# Fitting an antibody Fv to a bacterial helix-turn-helix protein

The starting design is an antibody Fv whose heavy and light chains both rest against the helices and loops of a helix-turn-helix domain-containing protein from Bradyrhizobium.

Starting design: VH: EVQLVESGGGLVQPGGSLRLSCAASEFTLSSGSMSWVRQAPGKGLEWVSVIYRNGSTYYADSVKGRFTISRDNSKNTLYLQMNSLRAEDTGVYYCARLPFLAKGYWGQGTLVTVSS VL: DIQMTQSPSSLSASVGDRVTITCQASQDISDDLNWYQQKPGKAPKLLIFDADKLVTGVPSRFSASGSGTDFTFTISSLQPEDIATYYCHQFSITPKTFGQGTRLEIK

Target, possibly one domain of the full protein: MMRRANEIDGIIGANLRFYRLMREMTQEQLGLAVGLSFQQIQKYEKALNRVAVSTLLDISKALDIPMVLFWTERQSAQSVTLEGREAQLPDAF

A model of the two together, with the target as the first chain:
Amino acid sequence: MMRRANEIDGIIGANLRFYRLMREMTQEQLGLAVGLSFQQIQKYEKALNRVAVSTLLDISKALDIPMVLFWTERQSAQSVTLEGREAQLPDAF
Amino acid sequence: EVQLVESGGGLVQPGGSLRLSCAASEFTLSSGSMSWVRQAPGKGLEWVSVIYRNGSTYYADSVKGRFTISRDNSKNTLYLQMNSLRAEDTGVYYCARLPFLAKGYWGQGTLVTVSS
Amino acid sequence: DIQMTQSPSSLSASVGDRVTITCQASQDISDDLNWYQQKPGKAPKLLIFDADKLVTGVPSRFSASGSGTDFTFTISSLQPEDIATYYCHQFSITPKTFGQGTRLEIK
């Protein structure tokens, strides 16, 4: 039983979803870019499957996000709501 | 303030064509995704098309092959070329900036009526 | 394409009532769902993003929950200004589809 690995997979999944949404990519678009189905991307985001390092590297390139950010814990879930800048990238402020 | 202003709507016969325009101000269209969403009289919202930041385009099945979304970055304007129009294409067409993590912006809409 | 099924299609309620609207996706869309309010003659307004997150400035009587395929939107105490049509909208898979809408009226 890999309790710590499960927690890190959860962080990676949540960050994968966050950065994909920040780049305005659907699960299908990301999957196409890295040779995977949208169902596989969805499973990664839910931490139902572990993401191989080589796959995570491909994803980081597709999203143009430094790979380290996928396992770096962001602020609490409220940071997306409270710091509207990350959750809401204003189009013309 | 960000503004999206649609134009080009009007009355057209079935089989005809129209080109809708959406002029953006205080916002660079190419910095994010842009969508067309329509609404038939008394009906719900129907997503029509999107052009993403990288230029990829997607269409609802009901319009695929007949409508073309495009943008002109020098004029900061989004377009929807509508060909082979049908009565069921009648409705108000909204230009929308619908980012996934922000509230976005909608224009006021332009009416397209397709009838004999 | 993902079909989004909203229930009910319309409903009447009294001021102060708790109102619940549901939205069901034909496939798992995770949390990739927004809720919009559209008042007559106006463009839609985003109320809830990311399944359950309230847009800044939206009254706290609005809330939502759900993940995967089953989503719920709630007005805890209906106000007269809440007369509108409400839509769910998925953005997990292109084409990004709307529910058919729920028209809310005051008795």

Every structure and outcome here is computed, and nothing has been measured. Numbering runs sequentially along each chain, without an antibody scheme.

Heavy F100 and L101, in CDR-H3, lie against target L21 and its neighbors, while heavy S33 and R97 engage target E24. In CDR-L1, light D32 forms salt bridges with target R17 and R20, and light D28 pairs with target K46. CDR-L3 meets target L21, Q27 and F38. Each variant is compared with the parent sequence, the best design up to that point.

## 1. Light T94D

What happens when a CDR-L3 threonine becomes aspartate? Light T94D scores far above the starting design and becomes the parent sequence. Either residue only grazes target T26 and E28. Elsewhere, heavy Y58 gains a hydrogen bond to target Q29, but the contacts do not readily explain so large a gain.

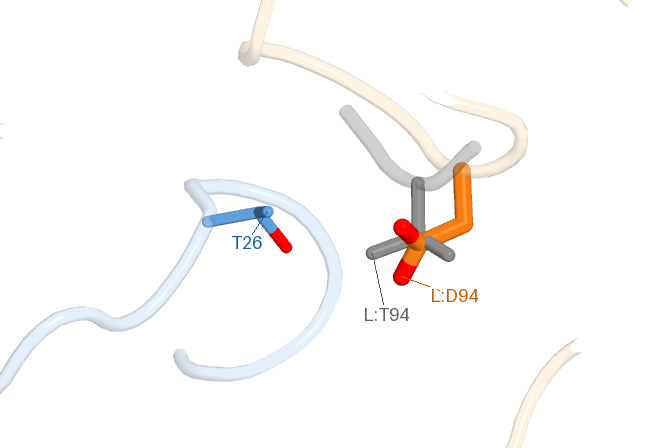
Light T94D beside target T26, with the old side chain gray, the new one orange and the target blue. These views use one predicted model apiece and draw its polar contacts as dashes; a bond that most other predictions lack is treated as absent in the text.

## 2. Heavy L101M / light K96E

How does a flexible methionine in CDR-H3 fare alongside a charge reversal in CDR-L3? The pair scores about level with the parent sequence and is not kept. Methionine covers target F18, L21 and M22 as leucine does. Light 96 loses its faint contact with target T26, which instead forms a hydrogen bond with light D94.

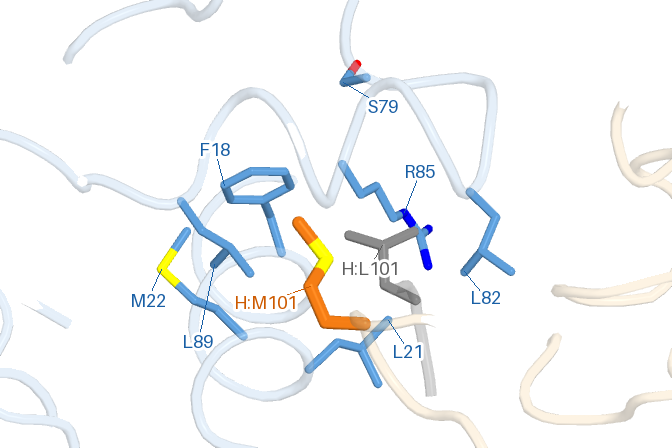
Heavy L101M among target residues including F18, L21 and M22.

## 3. Heavy G32A / heavy F100Y / light K96W

Is there room for larger residues in three loops at once? The calculation strongly disfavors this variant. Tyrosine at heavy 100 keeps target L21 and E24 but loses phenylalanine's packing against M25 and T26, and heavy Y58 loses its hydrogen bond to target Q29. The other substituted positions remain marginal contacts. The added hydroxyl may spoil a close fit, although its effect is not isolated.

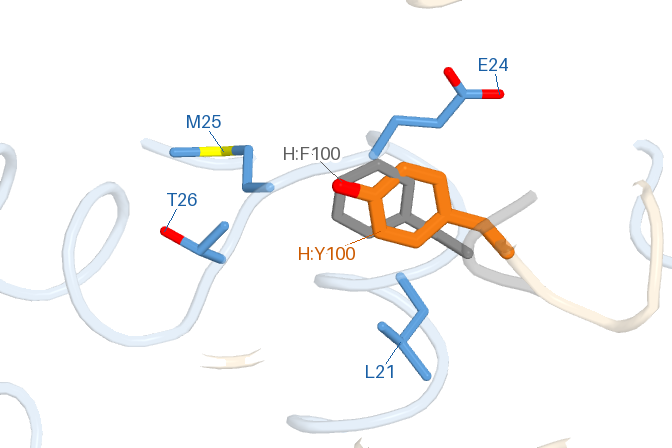
Heavy F100Y with target L21, E24, M25 and T26.

## 4. Light D32F

Can an aromatic ring stand in for a CDR-L1 carboxylate? Light D32F is predicted to weaken binding greatly. Aspartate pairs with target R17 and R20, whereas the phenylalanine variant cannot be placed reliably on the target. Those arginines probably need a negative partner here.

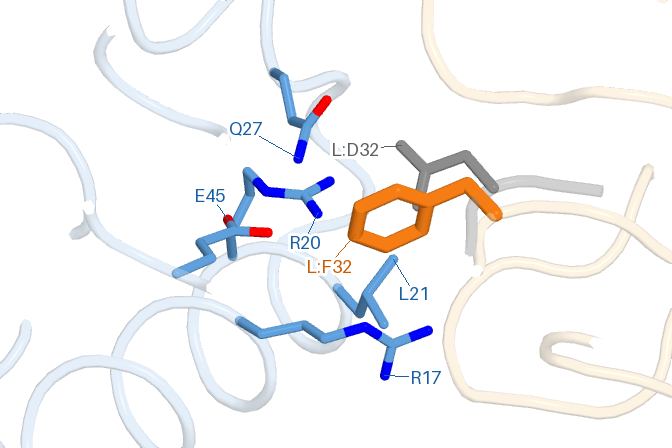
Light D32F with target residues including R17, R20 and Q27.

## 5. Heavy S33A / light S92A

What follows from removing serine hydroxyls in CDR-H1 and CDR-L3? The change is computed to be favorable, and both alanines are carried forward. Heavy 33 gives up its side-chain hydrogen bond to target E24 but retains the backbone one, and light 92 loses its hydrogen bond to target Q27. A hydroxyl must shed water to bond at an interface, and perhaps one or both fail to repay that cost.

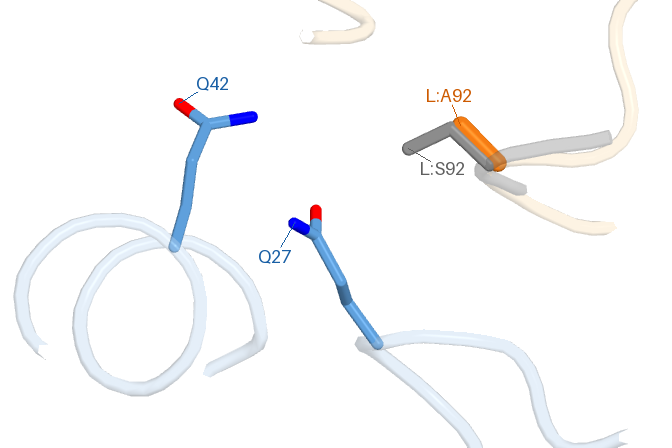
Light S92A near target Q27 and Q42.

## 6. Heavy R97K / light A92S

Does it matter if a CDR-H3 arginine becomes lysine while light 92 returns to serine? This variant is inferior by the score. Lysine preserves the salt bridge to target E24, and serine restores the hydrogen bond to target Q27, so the contacts show no obvious loss. Either substitution could be responsible.

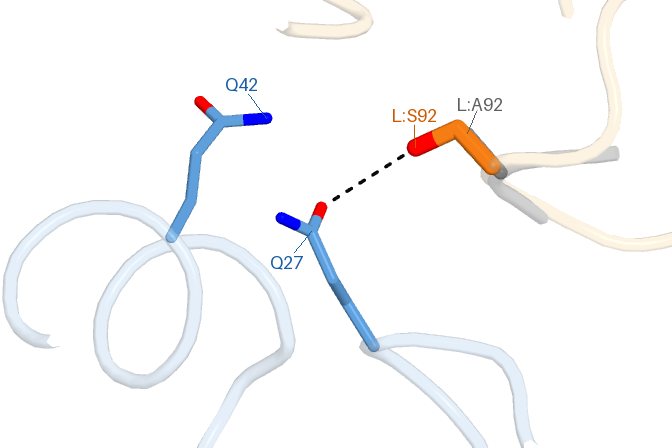
Light A92S alongside target Q27 and Q42.

## 7. Light I93E

How does the target respond to glutamate in place of a CDR-L3 isoleucine? Light I93E scores below the parent sequence. Isoleucine rests against target E28 and F38, while glutamate loses that packing and brings its negative charge close to E28. Lost nonpolar contact and repulsion probably both contribute.

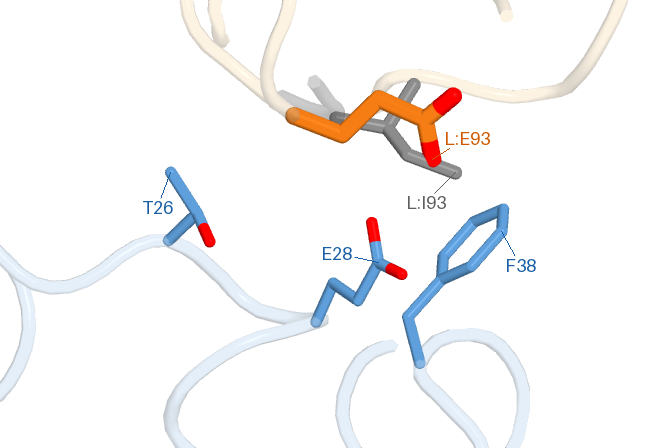
Light I93E with target T26, E28 and F38.

## 8. Light K96Q

What if the lysine at light 96 becomes a neutral amide? Light K96Q is predicted to strengthen binding and joins the parent sequence. Both side chains merely brush target T26, though heavy K103 now reaches target E83. The position evidently needs no positive charge, but the local contacts leave the gain unexplained.

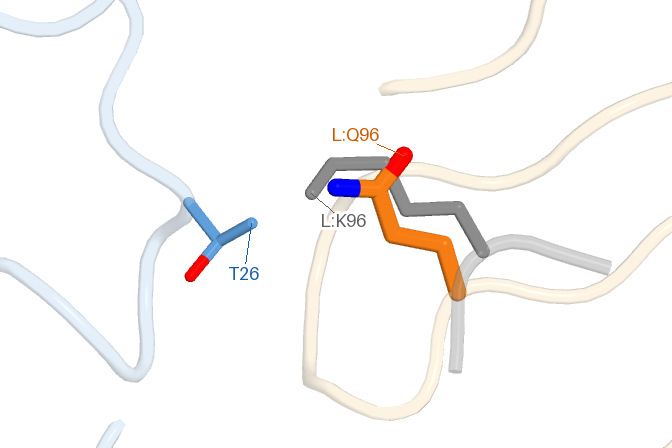
Light K96Q next to target T26.

## 9. Heavy A33S / heavy L101M

How do serine in CDR-H1 and methionine in CDR-H3 behave together? They are computed to be unfavorable. Serine regains its hydrogen bond to target E24, and methionine keeps target F18, L21 and M22 while trading V80 for L82. Variants 2 and 5 cast some suspicion on the serine, but neither substitution is tested alone.

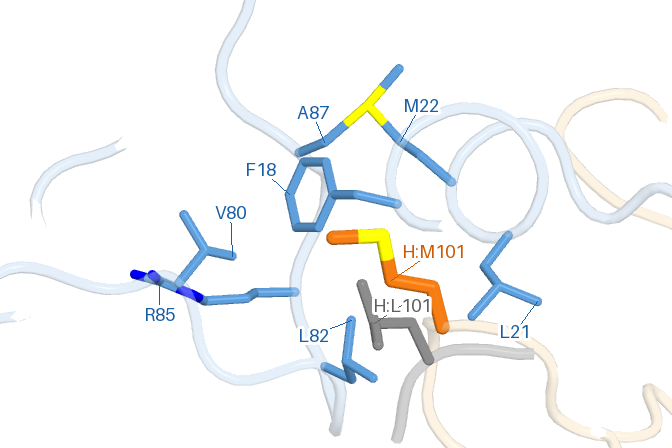
Heavy L101M with target residues including L21, M22, V80 and L82.

## 10. Heavy Y58T / heavy A102D / light Q96L

What comes of a smaller residue in CDR-H2, an acid in CDR-H3 and a leucine in CDR-L3? The calculation favors the combination, and all three are kept. Heavy 58 exchanges packing against target L32 for a glancing contact with Q29. Heavy 102 skims target V80 instead of L82, and light 96 still just reaches target T26. Heavy L101 also loses target F18. These contacts do not account for the improvement, and no single substitution can take the credit.

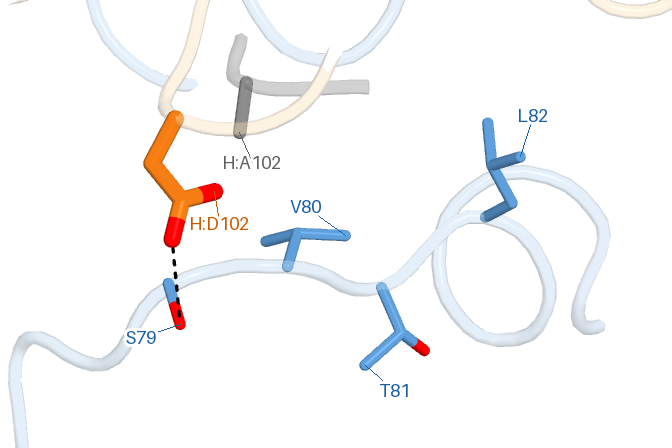
Heavy A102D beside target S79, V80, T81 and L82.

## 11. Heavy F100P / light S30A / light A92S

What does a CDR-H3 proline do when joined by two small light-chain substitutions? The variant scores far below the parent sequence. Proline retains target L21, E24 and M25 but loses T26. Light A30 settles against target Q42, light S92 adds a hydrogen bond to target Q27, and light D50 gains a salt bridge to target R85. Meanwhile, light I29 and D32 lose their hydrogen bonds to target Q27. Replacing a broad ring with a backbone-constraining residue is a plausible cause, though not an isolated one.

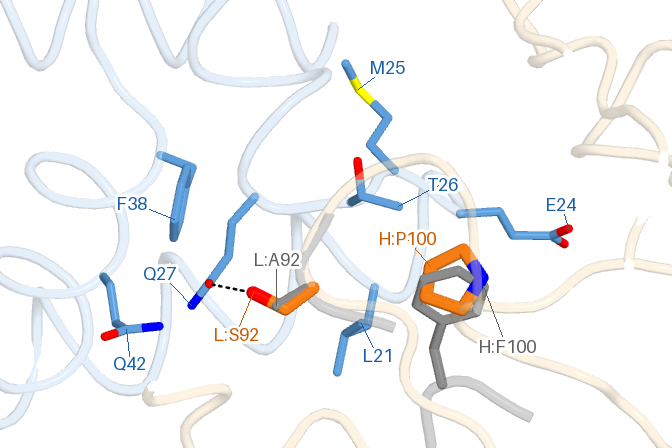
Heavy F100P and light A92S with target residues including L21, E24, T26 and Q27.

## 12. Light F91P

And what of proline alone, in place of the CDR-L3 phenylalanine? Light F91P is far inferior by the score. The ring's packing against target L21 disappears, leaving only a faint touch on T26, and light I29 and D32 lose their hydrogen bonds to target Q27. The ring may both cover the target leucine and help position CDR-L1.

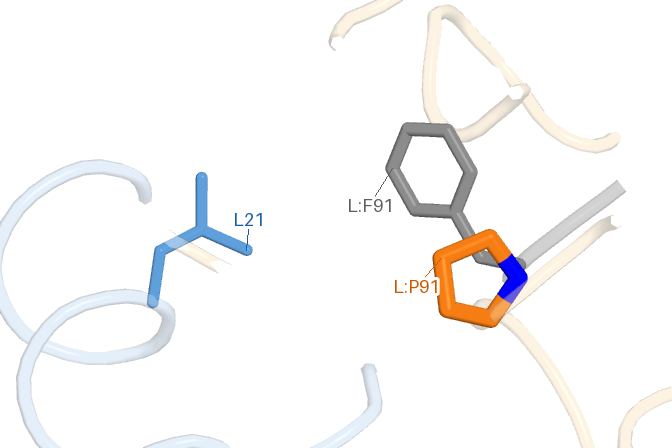
Light F91P beside target L21.

## 13. Heavy R53Q

What is the effect of neutralizing an arginine in CDR-H2? Heavy R53Q leaves predicted binding essentially unchanged, so arginine stays. It forms a salt bridge with target D64 but also lies against the positively charged target R23. Glutamine only grazes R23, so the lost attraction and the relieved repulsion may cancel.

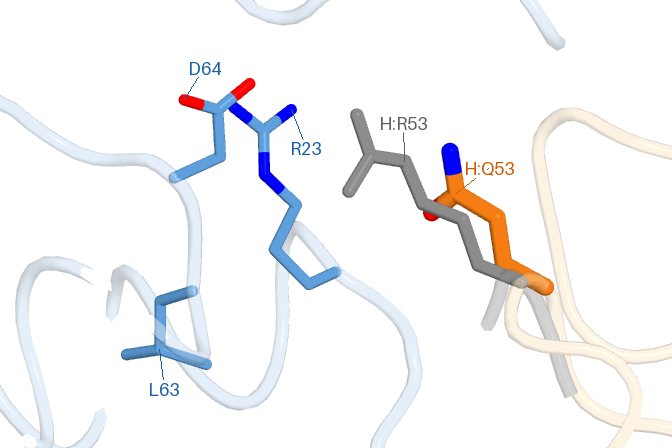
Heavy R53Q with target R23, L63 and D64.

## 14. Heavy A33K

Would a long, positive side chain suit this CDR-H1 position? Heavy A33K is computed to be highly unfavorable. Lysine keeps the backbone hydrogen bond to target E24, packs against that residue and bonds to its backbone, but the Fv shifts. Heavy Y52 leaves target T26, heavy R53 loses its packing against target R23, and heavy S56 loses its bond to target Q29. New contacts from heavy Y52 and F100 apparently do not compensate, suggesting that lysine is too large here.

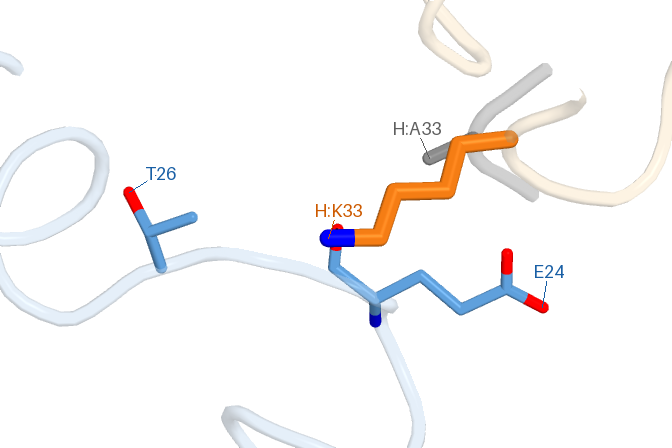
Heavy A33K near target E24 and T26.

## 15. Heavy T58I

Does polarity matter at heavy 58, in CDR-H2? Heavy T58I scores about the same as the parent sequence, which is retained. Both residues scarcely reach target Q29, which may explain the indifference. Hydrogen bonds from heavy S56 to target Q29 and from light I29 to target Q27 disappear without evident cost.

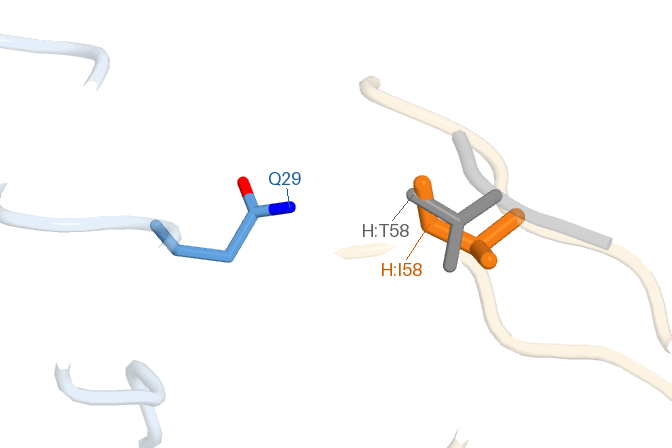
Heavy T58I beside target Q29.

## 16. Light F91L

Can leucine, another hydrophobic residue, do the work of phenylalanine at light 91? Light F91L is predicted to weaken binding. Like proline, leucine fails to pack against target L21, and light I29 and D32 again lose their bonds to target Q27. The penalty is smaller, perhaps because leucine leaves the backbone freer, but the ring's reach seems to matter.

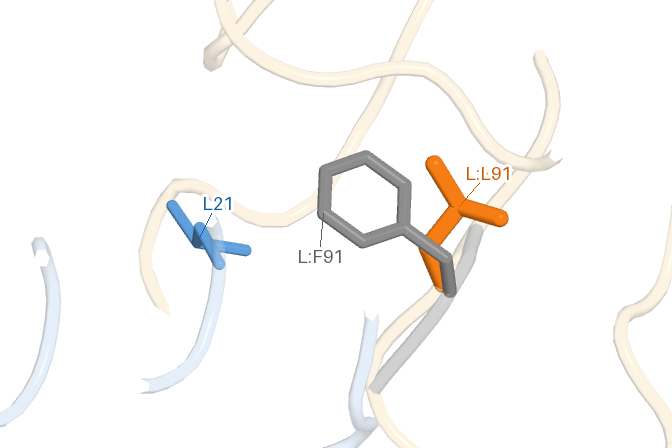
Light F91L with target L21.

## 17. Heavy Y105T / light D32R / light D94Y

What if a CDR-H3 tyrosine shrinks while two light-chain aspartates become arginine and tyrosine? The calculation heavily disfavors the variant and finds no dependable placement for it. In the parent sequence, heavy Y105 has no consistent target contact, light D94 makes a backbone hydrogen bond to target E28, and light D32 pairs with target R17 and R20. Arginine facing those arginines is a likely problem, consistent with variant 4, though undoing the gain at light 94 may also count.

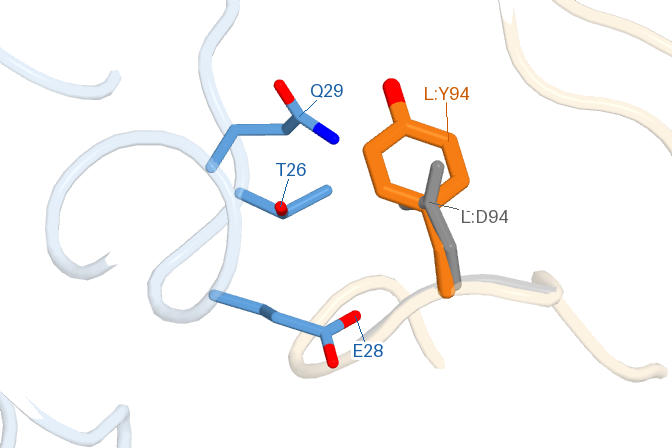
Light D94Y, laid onto the parent sequence's pose, with target T26, E28 and Q29.

## The resulting design

The best design overall is variant 10, which scores far above the start and has a confidently predicted interface. It carries heavy S33A/Y58T/A102D and light S92A/T94D/K96L.

Final sequence: VH: EVQLVESGGGLVQPGGSLRLSCAASEFTLSSGAMSWVRQAPGKGLEWVSVIYRNGSTTYADSVKGRFTISRDNSKNTLYLQMNSLRAEDTGVYYCARLPFLDKGYWGQGTLVTVSS VL: DIQMTQSPSSLSASVGDRVTITCQASQDISDDLNWYQQKPGKAPKLLIFDADKLVTGVPSRFSASGSGTDFTFTISSLQPEDIATYYCHQFAIDPLTFGQGTRLEIK

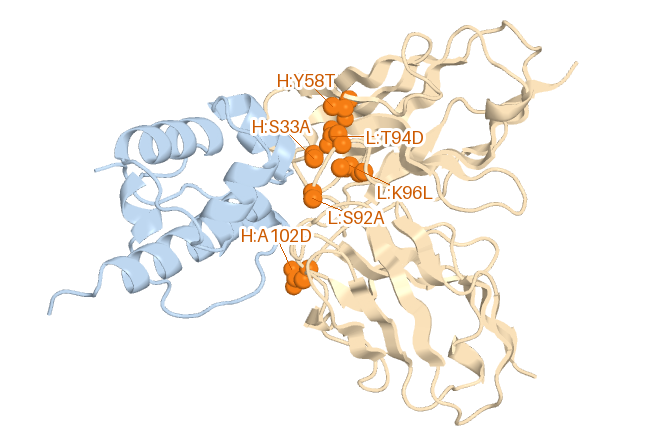
The whole final complex, with the target pale blue, the binder pale orange and the side chains that differ from the start as orange spheres.

## What does this target want from a binder?

The predictions favor a hydrophobic center flanked by complementary charges. Target L21 is covered by phenylalanines at light 91 and heavy 100 and by leucine at heavy 101, with the most direct evidence for light F91. Light I93 supplies nonpolar contact with target F38. Among the charges, aspartate at light 32, facing target R17 and R20, is best supported. Light D28, light D50 and heavy R97 also keep their salt bridges to target K46, R17 and E24, respectively.

Alanine is favored at heavy 33 and light 92, where the backbone makes the hydrogen bonds, although its advantage over serine rests on combined substitutions. The calculations also prefer aspartate at light 94, despite nearby target E28, and glutamine or leucine at light 96. Heavy 53 and 58 tolerate some variation.

The predictions argue against removing the acid at light 32, replacing the ring at light 91, or placing glutamate at light 93 or lysine at heavy 33. Less directly, they argue against altering heavy F100. They also give little reason to add a hydroxyl merely because it can form another hydrogen bond.